User: The target is an AraC family transcriptional regulator from Paenibacillus, possibly just one domain of it, and the binder is a nanobody, numbered sequentially along its chain.

Target: MALRRFKEKLDTGFAAEFRITELAEQTGFSAVYLRRTFAARYGCSPKEYLDQLRNEHAVRRLRFTDDSITDIARACGYSDVYQFSKAFKKRNGFSPTEYRRMHGG

Starting design: QVQLQESGGGLVQAGGSLRLSCAASGRTDNIETTGWFRQAPGTEREFVAAIKLIGGKPYYADSVKGRFTISIDKAKNTVYLQMNSLKPEDTAVYYCAAVVKTKNNYLKGYWGQGTQVTVSS

In silico complex, binder last:
């Protein structure tokens, strides 16, 4: 129950600027316990799961909207567009702008 | 993994034509889109053209529309860039790029090594 509630908070709040440790504390369990049990059930760390959700959202917005890179970064929970672009390029092999152009945007 | 190899670059006079090729090898069955970027010295790499493998829809930068045509030979896993009415401003290293659909990671980008195109006045 606590693990599923924690995952639900990631699923619905991935765009919020928050600390995973603070979110974990709301469940009443230690961060170490949650990280271990989350990985056992879902196959990746909470941070990797959050990064996946943010990346999926970024890709969708880049493909289907004309939103600025700055607005997309904010919508994905990044306060610094440079950090967003670096993370996106590291994960996807393209900058957000390059990716958008490859998909007709 | 996908490897991209460009060819067809060279020296050409203004008004002339060149055809670039981008041959893909490796795990090519998951390539979604292949395209071209270019970079002149002292500039940022810029988009030129791309084509989706399914449906064959091409996309072009405004600066090359009407002069460049992108096409695909699926049997050879090769994308072509026909460059007509070349201008000195088209001088750059041209890079092939591909977007590959991957399991659980969705999409990943790959780059070729680049081929030089030089347009003399």
């Amino acid at each position: 129950m606590a693990l599923r509630r924690f995952k639900e908070k990631l699923d619905t709040g991935f765009a919020a600027e928050f600390r995973i440790t603070e979110l974990a504390e709301q469940t009443g369990f230690s961060a170490v316990y949650l990280r271990r049990t989350f990985a056992a059930r879902y196959g990746c760390s909470p941070k990797e799961y959050l990064d996946q959700l943010r990346n999926e959202h970024a890709v969708r917005r880049l493909r289907f909207t004309d939103d600025s890179i700055t607005d997309i970064a904010r919508a994905c929970g990044y306060s610094d567009v440079y950090q967003f672009s670096k993370a996106f390029k590291k994960r996807n092999g393209f900058s957000p702008t390059e990716y958008r152009r490859m998909h007709g945007g | 993994q996908v490897q991209l190899q460009e060819s067809g670059g060279g020296l050409v006079q203004a008004g002339g034509s060149l055809r670039l090729s981008c041959a893909a090898s490796g795990r090519t069955d998951n390539i979604e889109t292949t395209g071209w970027f270019r970079q002149a010295p002292g500039t940022e790499r810029e988009f030129v053209a791309a084509i989706k493998l399914i449906g064959g829809k091409p996309y072009y930068a405004d600066s090359v529309k009407g002069r460049f045509t992108i096409s695909i030979d699926k049997a050879k896993n090769t994308v072509y860039l026909q460059m007509n009415s070349l201008k000195p401003e088209d001088t750059a290293v041209y890079y092939c790029a591909a977007v590959v659909k991957t399991k659980n990671n969705y999409l990943k980008g790959y780059w070729g090594q680049g081929t030089q195109v030089t347009v003399s006045s």

How does the design sit?

Expert: All structures and binding outcomes here are computed predictions, with nothing measured. The nanobody covers the target's C-terminal helices and the loop holding G93 and F94.

From the binder's framework, F37 lies against target E98 and M102, F47 against R101, and W111 against F94 and E98, with a hydrogen bond to the G93 backbone. Binder R45 forms a salt bridge with target E98 but sits near the like charge of K89.

In CDR3, A97 and V99 cover target F94, L107 meets Y99, and G109 hydrogen-bonds backbone to backbone with N92. Binder V99 and CDR1's T33 also reach target M102. In CDR2, Y59 rests on target H103 and G104, while K52 is close to R63, another positive charge.

User: What does N105->F in CDR3 do?

Expert: Predicted binding is stronger, and this variant becomes the incumbent, the best design so far. The asparagine has no stable contact, whereas phenylalanine grazes target V59, and binder F47 now reaches target M102. Added nonpolar contact may help, though so light a touch explains little.

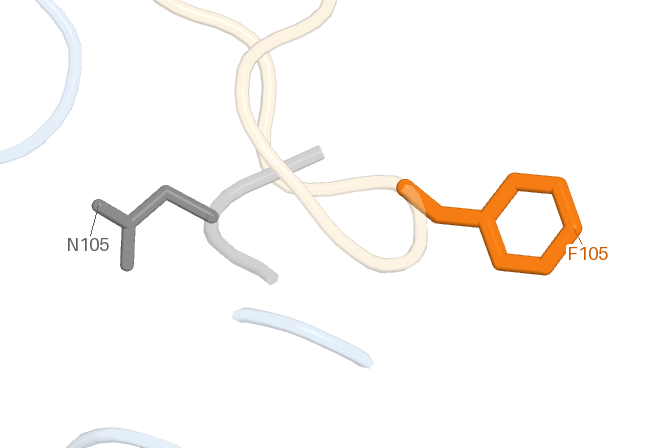
N105->F, with the old binder laid onto the new pose, the old side chain gray and the new orange; target residues, blue in close-ups, are too distant to appear. Here and below, any dashes link polar atoms that lie close in one sampled model; a bond that most other predictions lack is treated as absent in the text.

User: What about G35->N in CDR1, with A98->M + Y106->W in CDR3?

Expert: The predicted effect is strongly negative. N35 presses on target M102, which glycine only brushes, and M98 loses alanine's faint contact with F94 and M102. W106 spreads over target Q52, N55 and R91 but lacks tyrosine's hydrogen bond to the R91 backbone. Binder T33 and F47 also leave M102, suggesting disturbed packing, though no single mutation can be blamed.

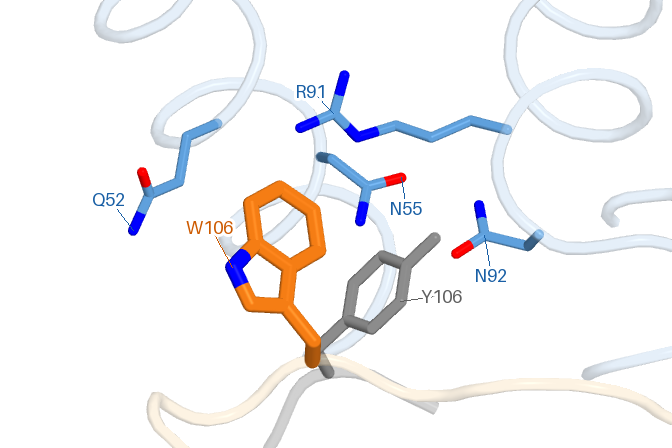
Y106->W with target Q52, N55, R91 and N92.

User: And F105->I?

Expert: Predicted binding is about the same, so the incumbent keeps F105. Isoleucine rests against target E56 instead of grazing V59. At this stage, either hydrophobic side chain seems to serve.

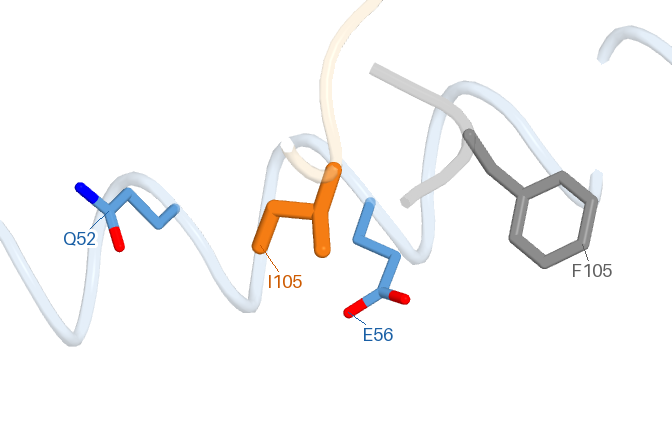
F105->I with target Q52 and E56, the old binder laid onto the new pose.

User: How does Y59->F in CDR2 fare with A97->G + G109->P in CDR3?

Expert: Predicted binding is much weaker, and no reliable pose emerges. In the incumbent, these positions contact target H103 and G104, F94, and N92, respectively. Proline has no amide hydrogen and restricts the backbone, so it could disrupt the pairing with N92, but its effect is not isolated.

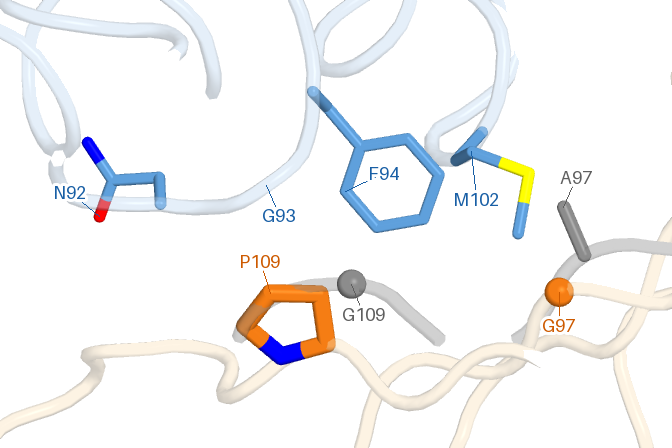
G109->P + A97->G with target N92, G93, F94 and M102.

User: What happens with A98->W alone?

Expert: It weakens predicted binding. Alanine lightly touches target F94 and M102, and tryptophan merely skims F94. The large ring adds no interface and may be hard to accommodate at the base of CDR3.

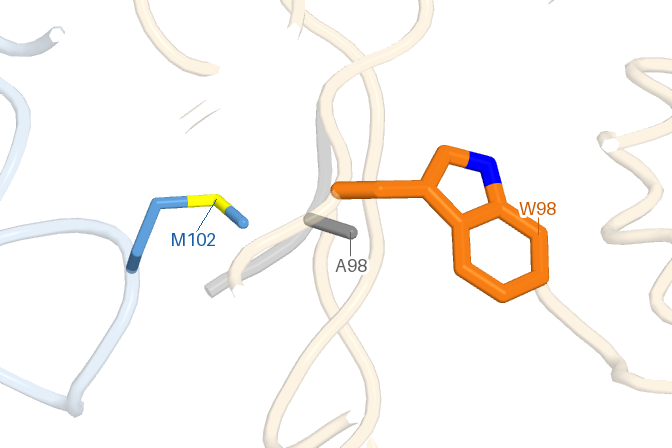
A98->W with target M102.

User: And G35->Y alone?

Expert: The predicted effect is large and negative. Glycine sits just within reach of target M102, and with tyrosine the complex cannot be placed reliably. Position 35 probably has to leave room for that methionine.

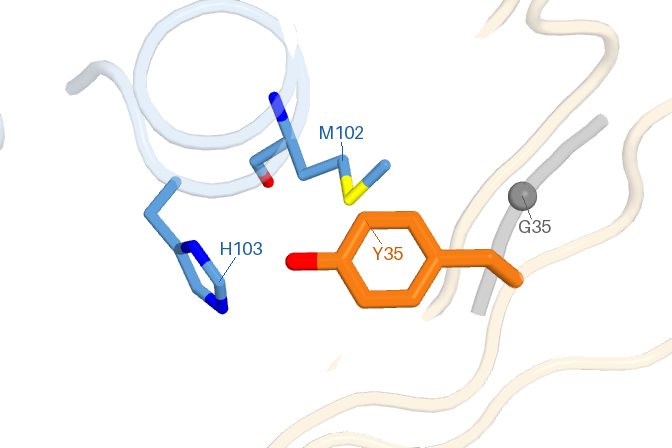
G35->Y with target M102 and H103.

User: What comes of Y106->S + L107->I in CDR3?

Expert: Predicted binding is stronger, and both mutations enter the incumbent. Serine gives up tyrosine's packing and hydrogen bond with target R91. Leucine lies against target R63 and Y99, whereas isoleucine meets V59, N92 and Y99, and binder V99 now reaches Y99 too. The branched side chain may fit this largely nonpolar patch better, but the pair shares the credit.

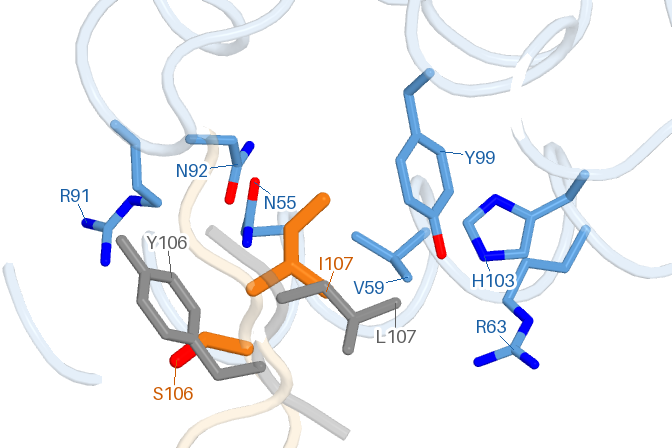
L107->I + Y106->S with target V59, R63, R91, N92 and Y99 among the residues drawn.

User: What of E32->K + T33->V + G35->D, all in CDR1?

Expert: Predicted binding is far weaker, with no dependable pose. The incumbent's E32 forms a salt bridge with target R63, which lysine would repel. Valine removes the hydroxyl from T33, beside target M102, and aspartate would crowd that methionine with a charge. Any of these could contribute.

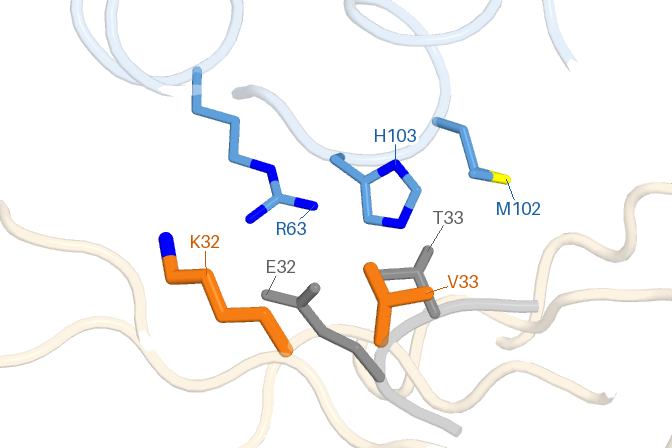
T33->V + E32->K with target R63, M102 and H103.

User: How about E32->Q with A50->R in CDR2?

Expert: Together they have a negative predicted effect. Neutral Q32 trades the salt bridge with target R63 for contact with H103. R50 keeps alanine's contact with target M102 and hydrogen-bonds to the R101 and G104 backbone, but binder F47 leaves M102 and Y59 leaves H103. The new bonds apparently do not repay the losses.

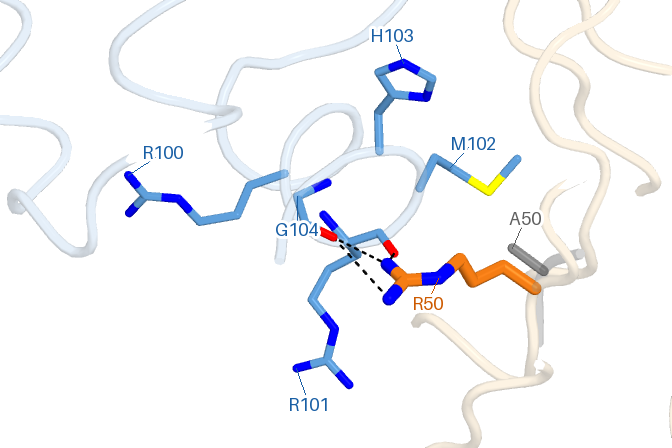
A50->R with target R100, R101, M102, H103 and G104.

User: What follows from K52->M + Y59->G in CDR2, plus N104->E in CDR3?

Expert: The predicted effect is positive, and the incumbent takes all three. Methionine removes a positive charge near target R63 and settles against H103. G59 abandons tyrosine's contacts with target H103 and G104, while binder T33 gains packing and a hydrogen bond with H103. Binder position 104 has no lasting contact either way. Relieved repulsion and a better fit around H103 are plausible causes, though neither is tested separately.

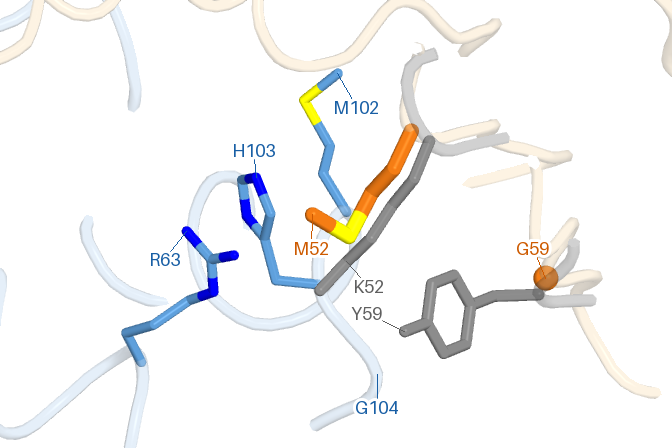
K52->M + Y59->G with target R63, M102, H103 and G104.

User: And T33->I with F105->Y + K108->D in CDR3?

Expert: This variant has weaker predicted binding. I33 still meets target M102 and H103 but cannot hydrogen-bond to the histidine. F105 by now lies across target E56, V59, R60 and F64, and the more polar tyrosine loses V59. Binder position 108 stays marginal to target R91 and N92, while binder V99 slips off H103. The cost may be spread among these changes.

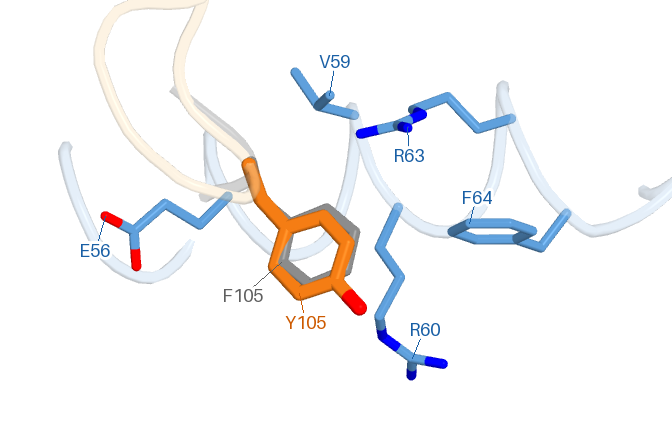
F105->Y with target E56, V59, R60, R63 and F64.

User: What does E32->D + T33->A do alongside L53->W in CDR2?

Expert: The predicted effect is neutral, so the incumbent stays. D32 keeps the salt bridge with target R63 and hydrogen-bonds to H103, perhaps replacing the bond from T33, since alanine only brushes M102 and H103. Neither leucine nor tryptophan at 53 engages the target.

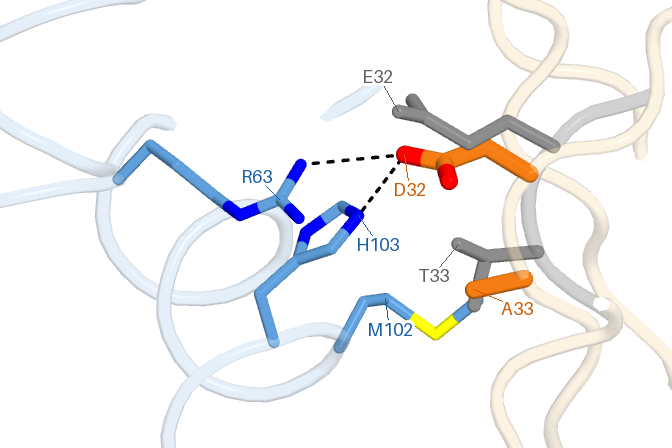
E32->D + T33->A with target R63, M102 and H103.

User: What about V99->F in CDR3?

Expert: Predicted binding becomes much weaker. Both side chains contact target F94, Y99, M102 and H103, and binder F37 even gains F94, so the contacts alone do not explain it. Valine may already fill this space, leaving a ring to strain the fit.

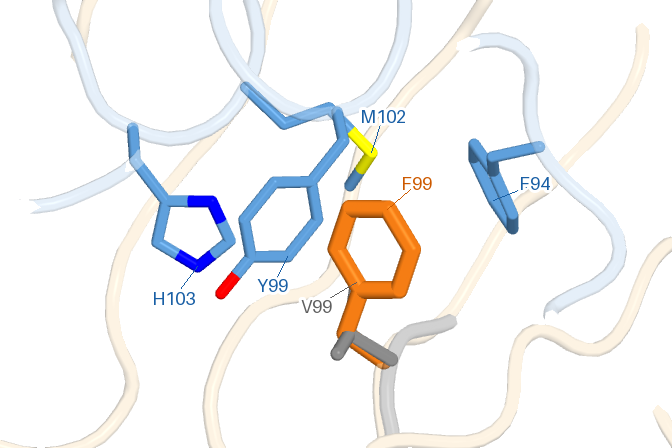
V99->F with target F94, Y99, M102 and H103.

User: And T33->Y + A50->Y?

Expert: The pair's predicted effect is negative. Y33 keeps threonine's contacts with target M102 and H103, hydrogen bond included, and Y50 adds target G104 to alanine's contact with M102. However, binder V99 loses H103, hinting that the added bulk displaces neighboring packing.

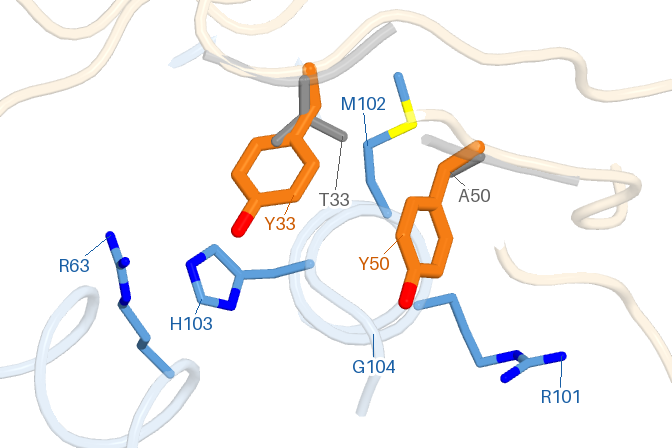
T33->Y + A50->Y with target R63, R101, M102, H103 and G104.

User: How does E32->D + T33->A fare with L53 left alone?

Expert: Predicted binding is essentially unchanged, and the incumbent stands. D32 again hydrogen-bonds to target H103, this time without the R63 salt bridge, and A33 contacts H103 but not M102. The similar outcome suggests that W53 adds little and that the salt bridge is replaceable.

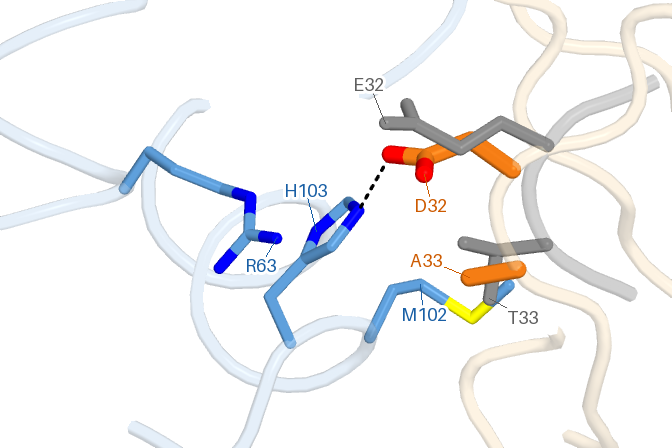
T33->A + E32->D with target R63, M102 and H103.

User: What happens with A98->P?

Expert: Predicted binding is far weaker, and no trustworthy pose is found. Alanine only skims target F94, so lost contact is an unlikely cause. Proline probably distorts the strand that positions binder A97 and V99.

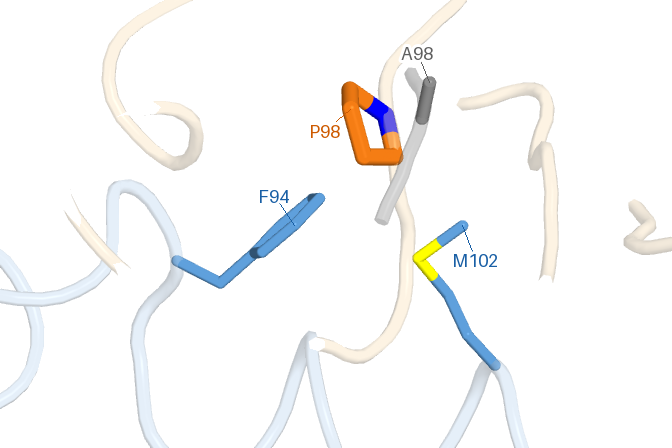
A98->P with target F94 and M102, the variant laid onto the incumbent's pose.

User: What about A50->G + F105->H + Y110->M?

Expert: The predicted effect is heavily negative. G50 loses target M102, and M110, in CDR3, loses tyrosine's light touch on F94. H105 only grazes target E56 and R60, giving up phenylalanine's packing on V59 and F64. Each mutation sheds nonpolar contact, which plausibly adds up.

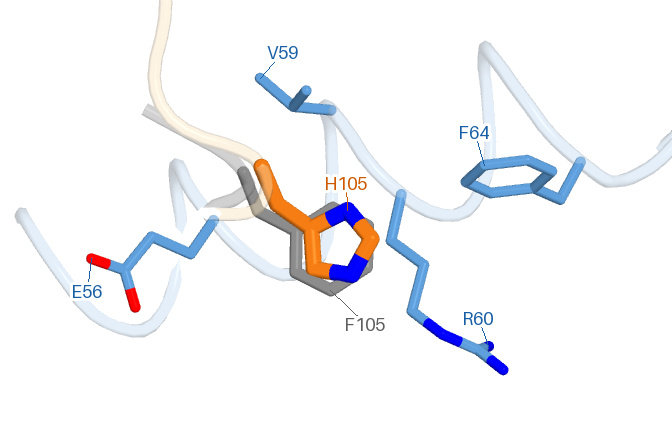
F105->H with target E56, V59, R60 and F64.

User: And K103->R in CDR3?

Expert: Predicted binding stays about level, so K103 remains. Lysine scarcely reaches target Q52 and E56, while arginine forms a salt bridge with E56. At the interface's edge, competition from water may cancel the benefit.

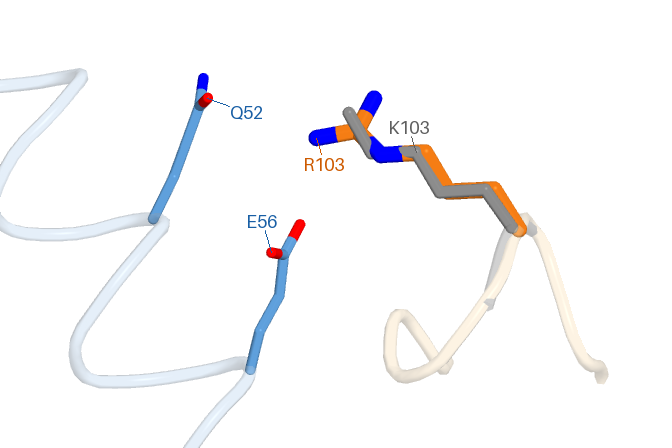
K103->R with target Q52 and E56.

User: What does A98->G do?

Expert: It has no appreciable predicted effect, and A98 is kept. Glycine, like alanine, just brushes target F94. Set beside tryptophan and proline, this suggests the position needs a small residue that leaves the strand undistorted.

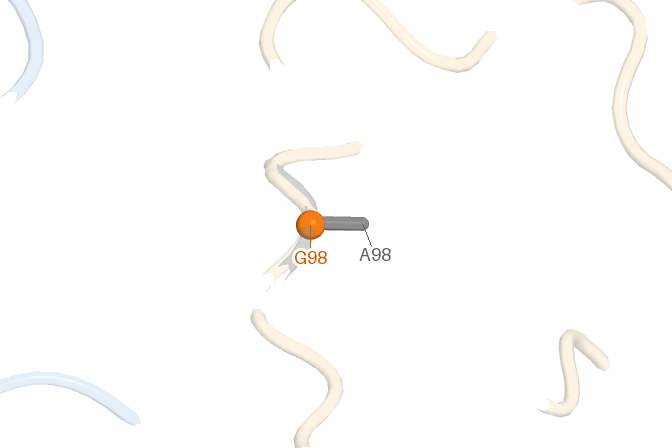
A98->G, with no target residue near enough to be drawn.

User: Which design comes out best overall?

Expert: The incumbent carrying K52->M + Y59->G + N104->E + N105->F + Y106->S + L107->I. Its predicted binding is much stronger than the starting design's, though confidence in the modelled interface is only moderate.

Final design: QVQLQESGGGLVQAGGSLRLSCAASGRTDNIETTGWFRQAPGTEREFVAAIMLIGGKPGYADSVKGRFTISIDKAKNTVYLQMNSLKPEDTAVYYCAAVVKTKEFSIKGYWGQGTQVTVSS

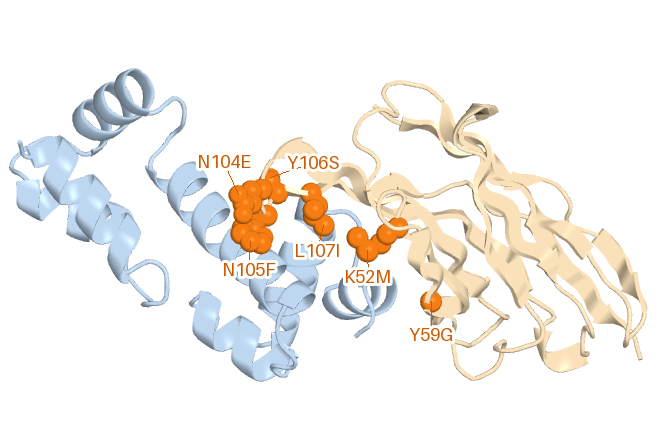
The whole final complex, with the target pale blue, the binder pale orange and side chains that differ from the start as orange spheres.

User: What does this target want from a binder?

Expert: The predictions favor closely fitted nonpolar packing around target F94, Y99, M102 and H103. On the binder, that means compact side chains at A50, A97 and V99, framed by aromatic F37, F47 and W111, although those three are never varied. In CDR3, they favor hydrophobic residues at 105 and 107, with F105 covering target V59 and F64, and I107 meeting V59 and Y99.

Near target R63, the favored arrangement is an acidic residue at binder 32 and an uncharged one such as methionine at 52, with T33 or D32 hydrogen-bonding to target H103. This evidence comes from combined mutations. The final design also retains the bonds from binder R45 to target E98, G109 to N92, and W111 to G93.

The clearest things to avoid are bulk at binder 35, 98 and 99, and proline at 98. Large residues at 50, more polar rings at 105 and proline at 109 are suspect, though only tested in combination. Extra peripheral contacts need not strengthen predicted binding, so the predictions favor preserving the fit around target M102 and H103 first.